Student: A small, nonpolar valine sits among arginines on one helix of ArcA, a bacterial regulator of aerobic respiration. That is our target, and its sequence is: MTTSPNRFNPRELTIRARNLLSRTMNLGTVSEERRSVESYKFNGWELDINSRSLIGPDGEQYKLPRSEFRAMLHFCENPGKIQSRAELLKKMTGRELKPHDRTVDVTIRRIRKHFESTPDTPEIIATIHGEGYRFCGDLED
The starting minibinder is: DEDELFELLLEAWEQFKAENGDDDDDDDDDDEEEAIAQLISGFIEVYNNGGDEEDIERVYEEHSKGGSEFLRRLREILREIAKRYLAENR

The predicted pose of the binder on its target:
């Protein structure tokens, strides 16, 4: 009768939460703060950095794969600037661009598909023919 | 043209995910997304270079290292789509 009903208990969760809070509250800056914010908001959408998710105007959440998240983060950090395919590929994967490499285009198309799920969403990422892509979102922060 | 093949491959990827369920064991699929994107890019390169079905198989083999059952099935579907497109649009 002296054995615990299970190995999981609320005190263990409290300890884990406390450690996380002390890193964010008491230490001030960590490498995560190099990105300056917890999210980017634009046109009713939100890129949540901690969850690597895109949240739509109706609250629907889309977990982003690494390449999509890295591309979106880079766009939000550089609004209005034309990003070449080479620059984007390096941010997304660290690789050099090869002739006929459509990896960036694949990732952009998948990102755009999230925005297309909400009718009348303006063009958030524009194709700049012959040069690359540009973030056209109206950032709030 | 290459944009048509590109859209077919992307649509197949999305349809496969919707129809076969996204297993919980690959919920962020960081390595899988990149692998599929590279595979698609390789098939487009074959098309742009005037390659044939054997070149599609070569690209497929270069990108078919391991991975989940989901990834393996998706690669096979994409390979067949690319092969058919080349055969029909020669």
């Amino acid at each position: 009768m002296t054995t615990s009903p299970n190995r999981f208990n609320p005190r263990e969760l409290t300890i884990r939460a406390r450690n996380l809070l002390s890193r964010t509250m008491n230490l001030g800056t960590v490498s995560e703060e190099r990105r300056s914010v917890e999210s980017y908001k634009f046109n009713g959408w939100e890129l949540d950095i901690n969850s690597r998710s895109l949240i739509g105007p109706d609250g629907e959440q889309y977990k982003l794969p690494r390449s999509e998240f890295r591309a979106m983060l880079h766009f939000c950090e550089n609004p209005g600037k034309i990003q070449s395919r080479a620059e984007l590929l390096k941010k997304m994967t660290g690789r050099e661009l090869k002739p006929h490499d459509r990896t960036v285009d694949v990732t952009i198309r998948r990102i755009r598909k999230h925005f297309e799920s909400t009718p009348d969403t303006p063009e958030i990422i524009a194709t700049i023919h012959g040069e690359g892509y540009r973030f056209c979102g109206d950032l709030e922060d | 043209d290459e944009d048509e093949l590109f859209e077919l491959l992307l649509e197949a990827w999305e349809q496969f995910k919707a129809e076969n369920g996204d297993d919980d064991d690959d919920d962020d699929d960081d390595d899988e997304e990149e692998a599929i994107a590279q595979l698609i890019s390789g098939f487009i390169e074959v098309y742009n270079n005037g390659g044939d079905e054997e070149d599609i198989e070569r690209v497929y083999e270069e990108h078919s290292k391991g991975g989940s059952e989901f990834l393996r099935r998706l690669r096979e579907i994409l390979r067949e789509i690319a092969k058919r497109y080349l055969a029909e649009n020669r």
How do the two meet?

Tutor: Every structure here is a prediction, and every judgment of binding is inferred from those structures without measurement. The valine is the target's Val106, with Arg102, Arg109 and Arg110 nearby. The binder covers this patch with its first two helices, and the second also reaches the target's Pro65, Arg66 and His100. In what follows, residues numbered below 50 are the binder's and the rest are the target's.

Student: What happens with Ala37Tyr, in the binder's second helix?

Tutor: Computed binding goes down. Ala37 rests against the target's Val106, and with tyrosine the binder has no reliable placement. A large ring probably cannot fit where a methyl group sits.

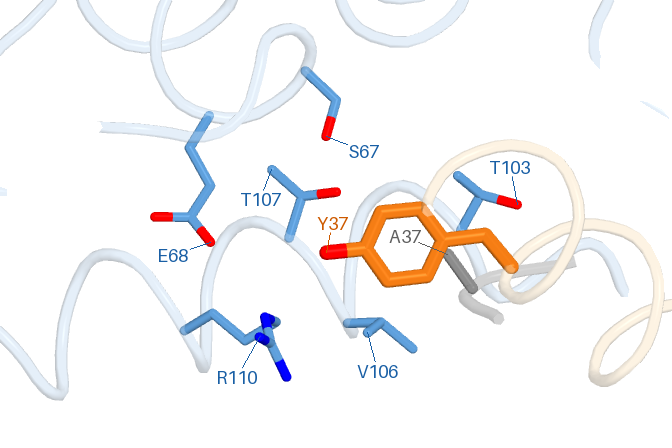
Ala37Tyr near the target's Thr103, Val106 and Arg110, with the old side chain gray, the new one orange and target residues blue. These views use one predicted model apiece and draw its polar contacts as dashes; the text counts only contacts that most of the models share.

Student: And Trp13Arg, in the first helix?

Tutor: The predicted effect is negative. The tryptophan lies against Val106 and Arg110, whereas the arginine variant yields no trustworthy complex. It likely suffers from trading an aromatic surface for a positive charge beside a target arginine.

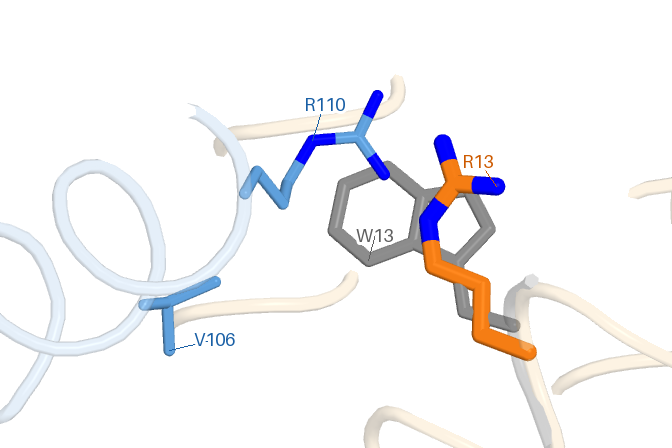
Trp13Arg beside the target's Val106 and Arg110.

Student: What about Glu2Gln, at the start of that helix?

Tutor: Computed binding holds steady. A salt bridge to Arg102 becomes a hydrogen bond, so a neutral polar group seems adequate here. Elsewhere, Glu14 loses its bridge to Arg110, while Glu7 gains one to Lys113 and Leu10 reaches Arg110.

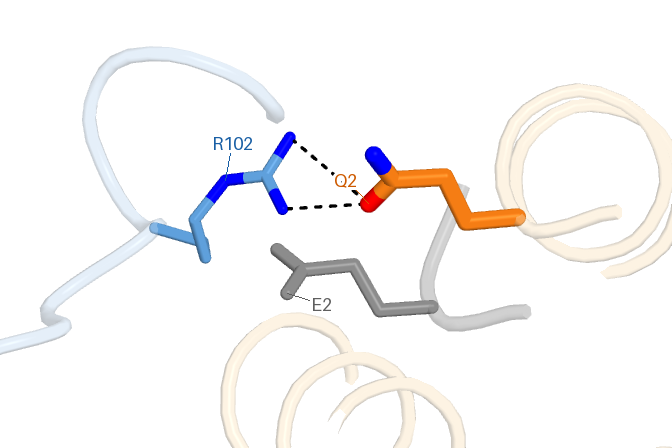
Glu2Gln with the target's Arg102.

Student: How does Phe6His fare?

Tutor: It comes out behind in the prediction. Phe6, on the first helix, covers Asp105, Val106 and Arg109, but with histidine the docking becomes uncertain. A smaller, more polar ring is presumably a poorer cover for the valine.

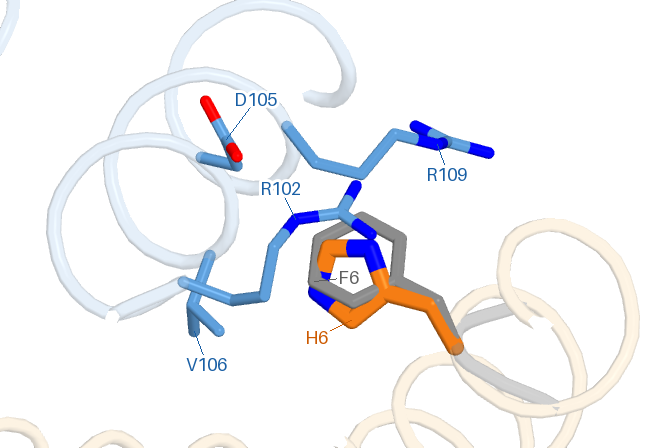
Phe6His, laid onto the earlier design's pose, with the target's Arg102, Asp105, Val106 and Arg109.

Student: What does Glu33Asp do in the second helix?

Tutor: The predicted effect is neutral. Both acids touch Pro65, and the shorter one no longer sits close to the target's negative Glu68. Easing that repulsion brings no evident benefit, so the starting design remains the best design so far.

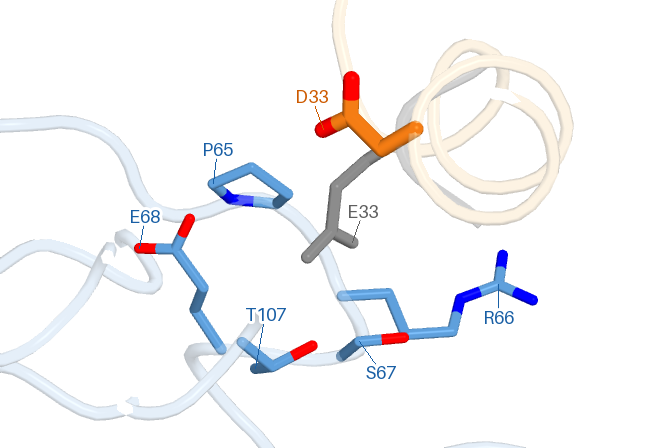
Glu33Asp near the target's Pro65, Arg66 and Glu68.

Student: And Glu7Lys, in the first helix?

Tutor: The modelled interaction gets weaker. Glu7 forms a salt bridge with Arg109, and the lysine variant finds no convincing position on the target. The likely cause is that attraction turns into repulsion.

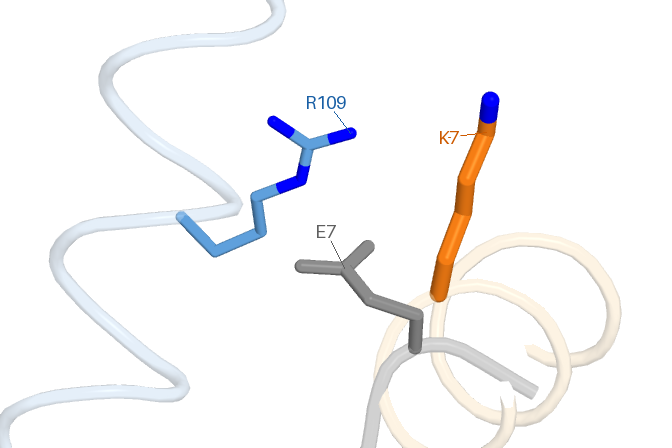
Glu7Lys with the target's Arg109.

Student: Suppose Asp3Lys, Glu7Asp and Glu14Lys come together on that helix.

Tutor: Computed binding falls, and the arrangement of the chains is left in doubt. Asp3 has no lasting contact beforehand, while Glu7 pairs with Arg109 and Glu14 with Arg110. Adding lysines near arginines could hurt, as could shortening an acid, but this variant cannot separate those effects.

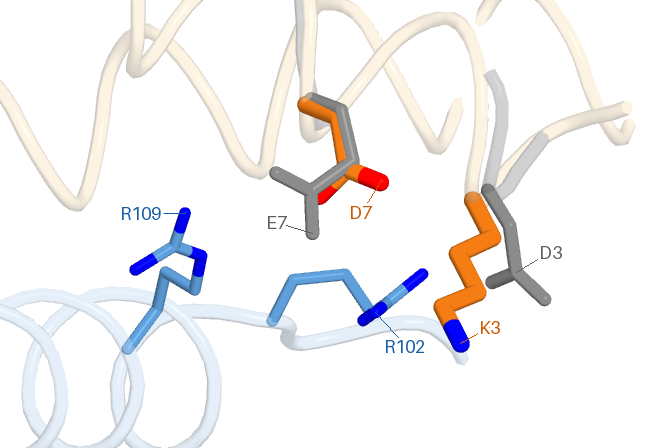
Glu7Asp and Asp3Lys, laid onto the earlier design's pose, with the target's Arg102 and Arg109.

Student: What of Phe6Gln, Glu7Gln and Asp30Gln?

Tutor: That variant comes out behind in the prediction, with no dependable binding mode. It gives up the ring over Val106, the charge facing Arg109, and the second-helix aspartate that engages Arg66 through a salt bridge and a backbone hydrogen bond. Any of these losses could contribute.

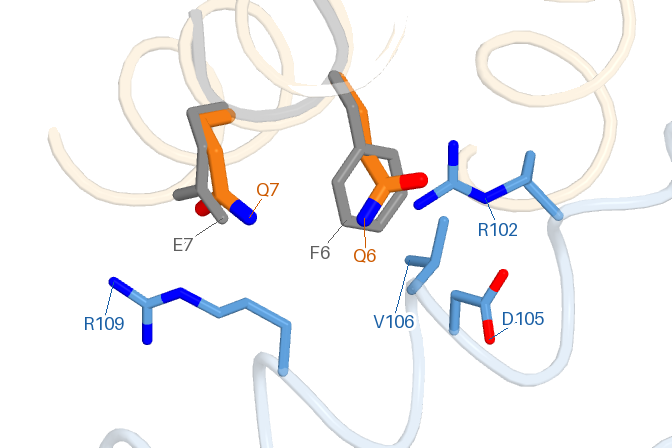
Phe6Gln and Glu7Gln, laid onto the earlier design's pose, with the target's Arg102, Asp105, Val106 and Arg109.

Student: And Asn48Gln, late in the second helix?

Tutor: The modelled interaction stays much the same. Asn48 has no consistent partner, and the longer glutamine only grazes Arg102. Leu10 also picks up Arg110, but the starting design stays in place.

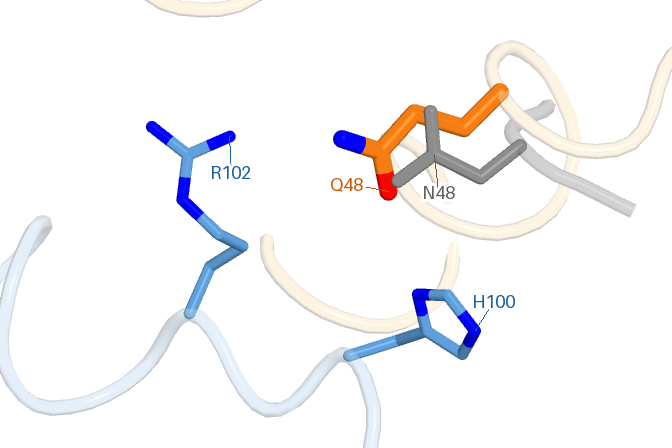
Asn48Gln near the target's His100 and Arg102.

Student: How about Leu10Met, in the first helix?

Tutor: Computed binding goes up sharply, making this the best design so far. Leucine leans on Arg109, while methionine spans Val106, Arg109 and Arg110. Its longer, flexible chain probably fits better across the valine and the nonpolar stems of the arginines. On the binder's second helix, Asp30 also gains contact with Pro65, and Glu33 with Glu68.

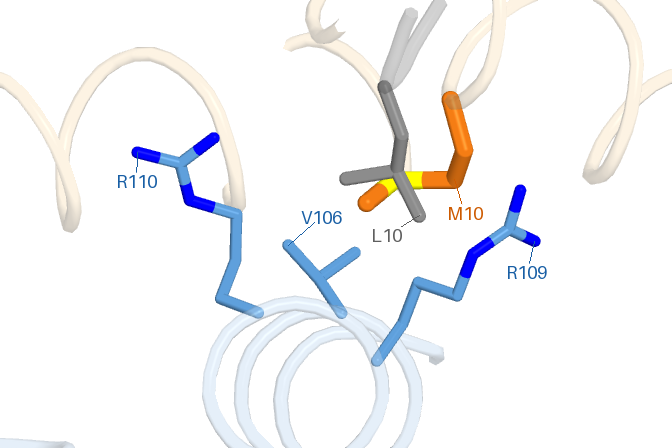
Leu10Met with the target's Val106, Arg109 and Arg110.

Student: With Met10 kept, what do Glu14Leu, Glu33Trp and Ala37Met do?

Tutor: The predicted effect is strongly negative, and no credible complex emerges. In the Met10 design, Glu14 pairs with Arg109, Glu33 pairs with Arg110, and Ala37 nestles against Thr103 and Val106. The variant removes both acids and adds bulk. Crowding at position 37 would agree with the tyrosine result, though the blame cannot be assigned.

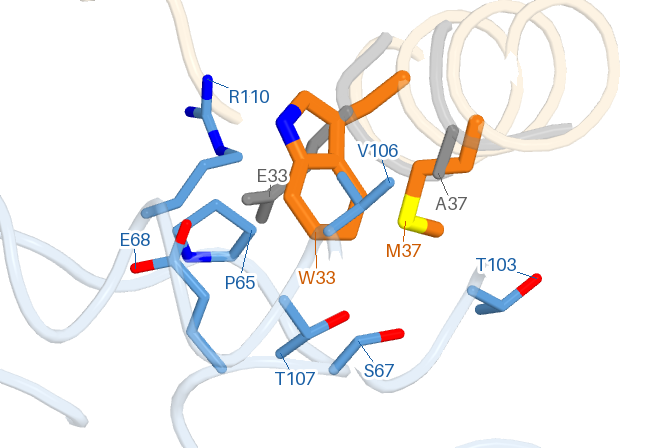
Glu33Trp and Ala37Met among the target's Pro65, Glu68, Thr103, Val106 and Arg110.

Student: And Asp30Phe, on the Met10 design?

Tutor: Computed binding hardly moves, and the mutation is not kept. Asp30 touches Pro65 and holds Arg66 by both side chain and backbone, yet phenylalanine makes no stable contact at all. Neighbors may compensate, since Asp31 gains a hydrogen bond to Ser67, and Glu33 and Glu34 settle against Arg110 and Thr93, respectively.

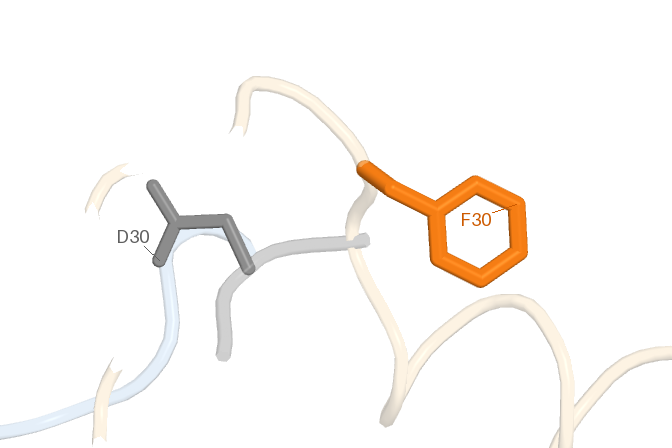
Asp30Phe, with the old binder laid onto the new pose and no target residue near enough to be drawn.

Student: What happens with Trp13Tyr?

Tutor: The modelled interaction gets much stronger, so Tyr13 joins Met10 in the best design so far. Tyrosine keeps a ring against Arg110 but gives up Val106. Glu14 now packs against Arg109, and Lys17 and Glu33 against Arg110, while the Asp31 bridge to Arg66, Ile40's contact with Val106 and Ser41's packing against Arg102 disappear. The smaller ring may let its neighbors settle, but this mixed exchange does not clearly explain so large a gain.

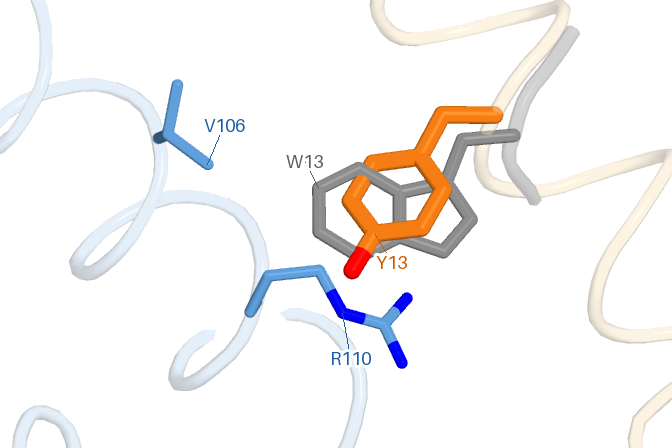
Trp13Tyr beside the target's Val106 and Arg110.

Student: From there, what about Glu2Asp, Tyr13Lys and Asn48Phe?

Tutor: They come out far behind in the prediction, leaving the binder's position unresolved. Beforehand, Glu2 pairs with Arg102, Tyr13 lies on Arg110, and Asn48 by now hydrogen-bonds to His100. A positive residue at position 13 echoes the arginine variant, which makes it a suspect, but the other mutations may share responsibility.

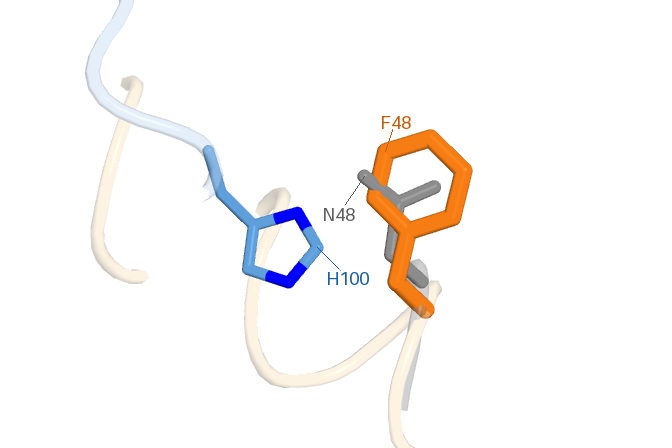
Asn48Phe, laid onto the earlier design's pose, with the target's His100.

Student: And Tyr13Trp, Lys17Glu and Asn48Gly together?

Tutor: Computed binding goes up, and this becomes the best design so far. Tryptophan again covers both Val106 and Arg110. On the same helix, Lys17 puts a positive charge beside Arg110, whereas Glu17 forms a salt bridge with it. Glycine loses the hydrogen bond to His100 and merely brushes that residue. Glu2 moves from Arg102 to His100, Glu14 stops packing against Arg109, and Asp30 and Asp31 gain bridges to Arg52 and Arg66, respectively. The charge reversal is a plausible contributor, but no variant tests it alone.

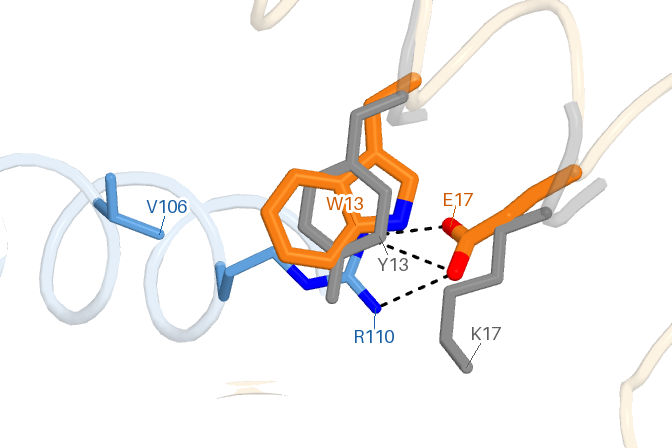
Tyr13Trp and Lys17Glu with the target's Val106 and Arg110.

Student: What does Gly48Ala do to that design?

Tutor: The predicted effect is negligible, so glycine stays. The added methyl group makes fuller contact with His100, but Asp30 loses its bridge to Arg52 and Ile44 loses touch with Arg102. These changes may offset one another.

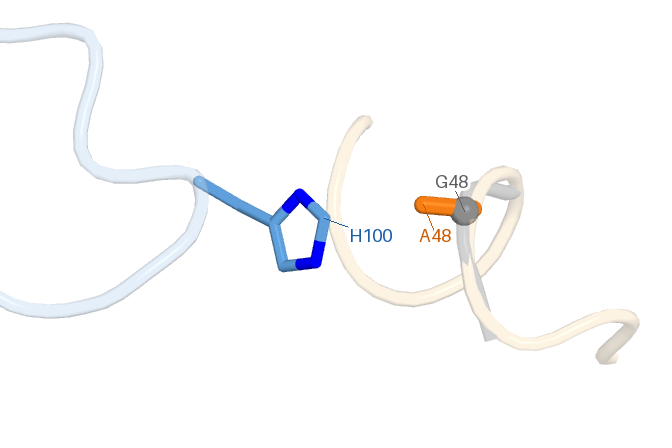
Gly48Ala beside the target's His100.

Student: Which design is best overall?

Tutor: The one carrying Leu10Met, Lys17Glu and Asn48Gly, with the original Trp13 restored. It comes out far ahead of the start in the prediction, and its interface is modelled with confidence. Its sequence is: DEDELFELLMEAWEQFEAENGDDDDDDDDDDEEEAIAQLISGFIEVYGNGGDEEDIERVYEEHSKGGSEFLRRLREILREIAKRYLAENR

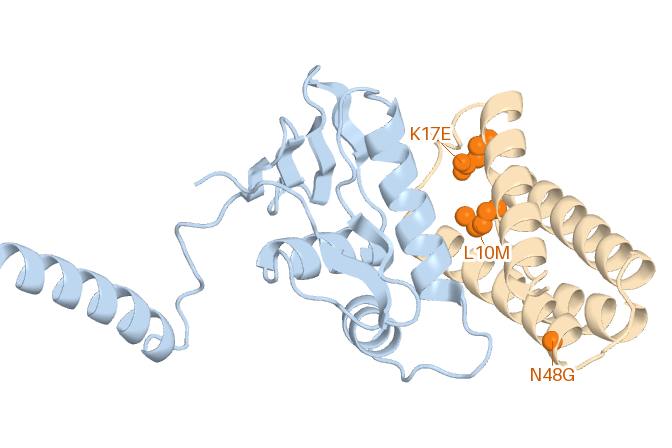
The whole final complex, with the target pale blue, the binder pale orange and the side chains that differ from the start as orange spheres.

Student: So what does this target want from a binder?

Tutor: The predictions favor a nonpolar cover over the target's Val106 and the neighboring arginine stems. On the binder, that means phenylalanine at position 6, methionine at 10, an aromatic ring at 13 and a small alanine at 37. Tyrosine beats tryptophan at 13 in the direct comparison, although the best design has tryptophan alongside other changes.

Around that cover, the predictions favor acids facing the arginines. The binder's Glu7 and Glu14 meet Arg109, and Glu17 and Glu33 meet Arg110, with the clearest evidence for Glu7. Positions 2, 30, 33 and 48 each tolerate at least one substitution, so a contact in the model is not necessarily essential. The things to avoid are positive charges facing Arg109 or Arg110, a more polar residue at position 6, and bulk at position 37.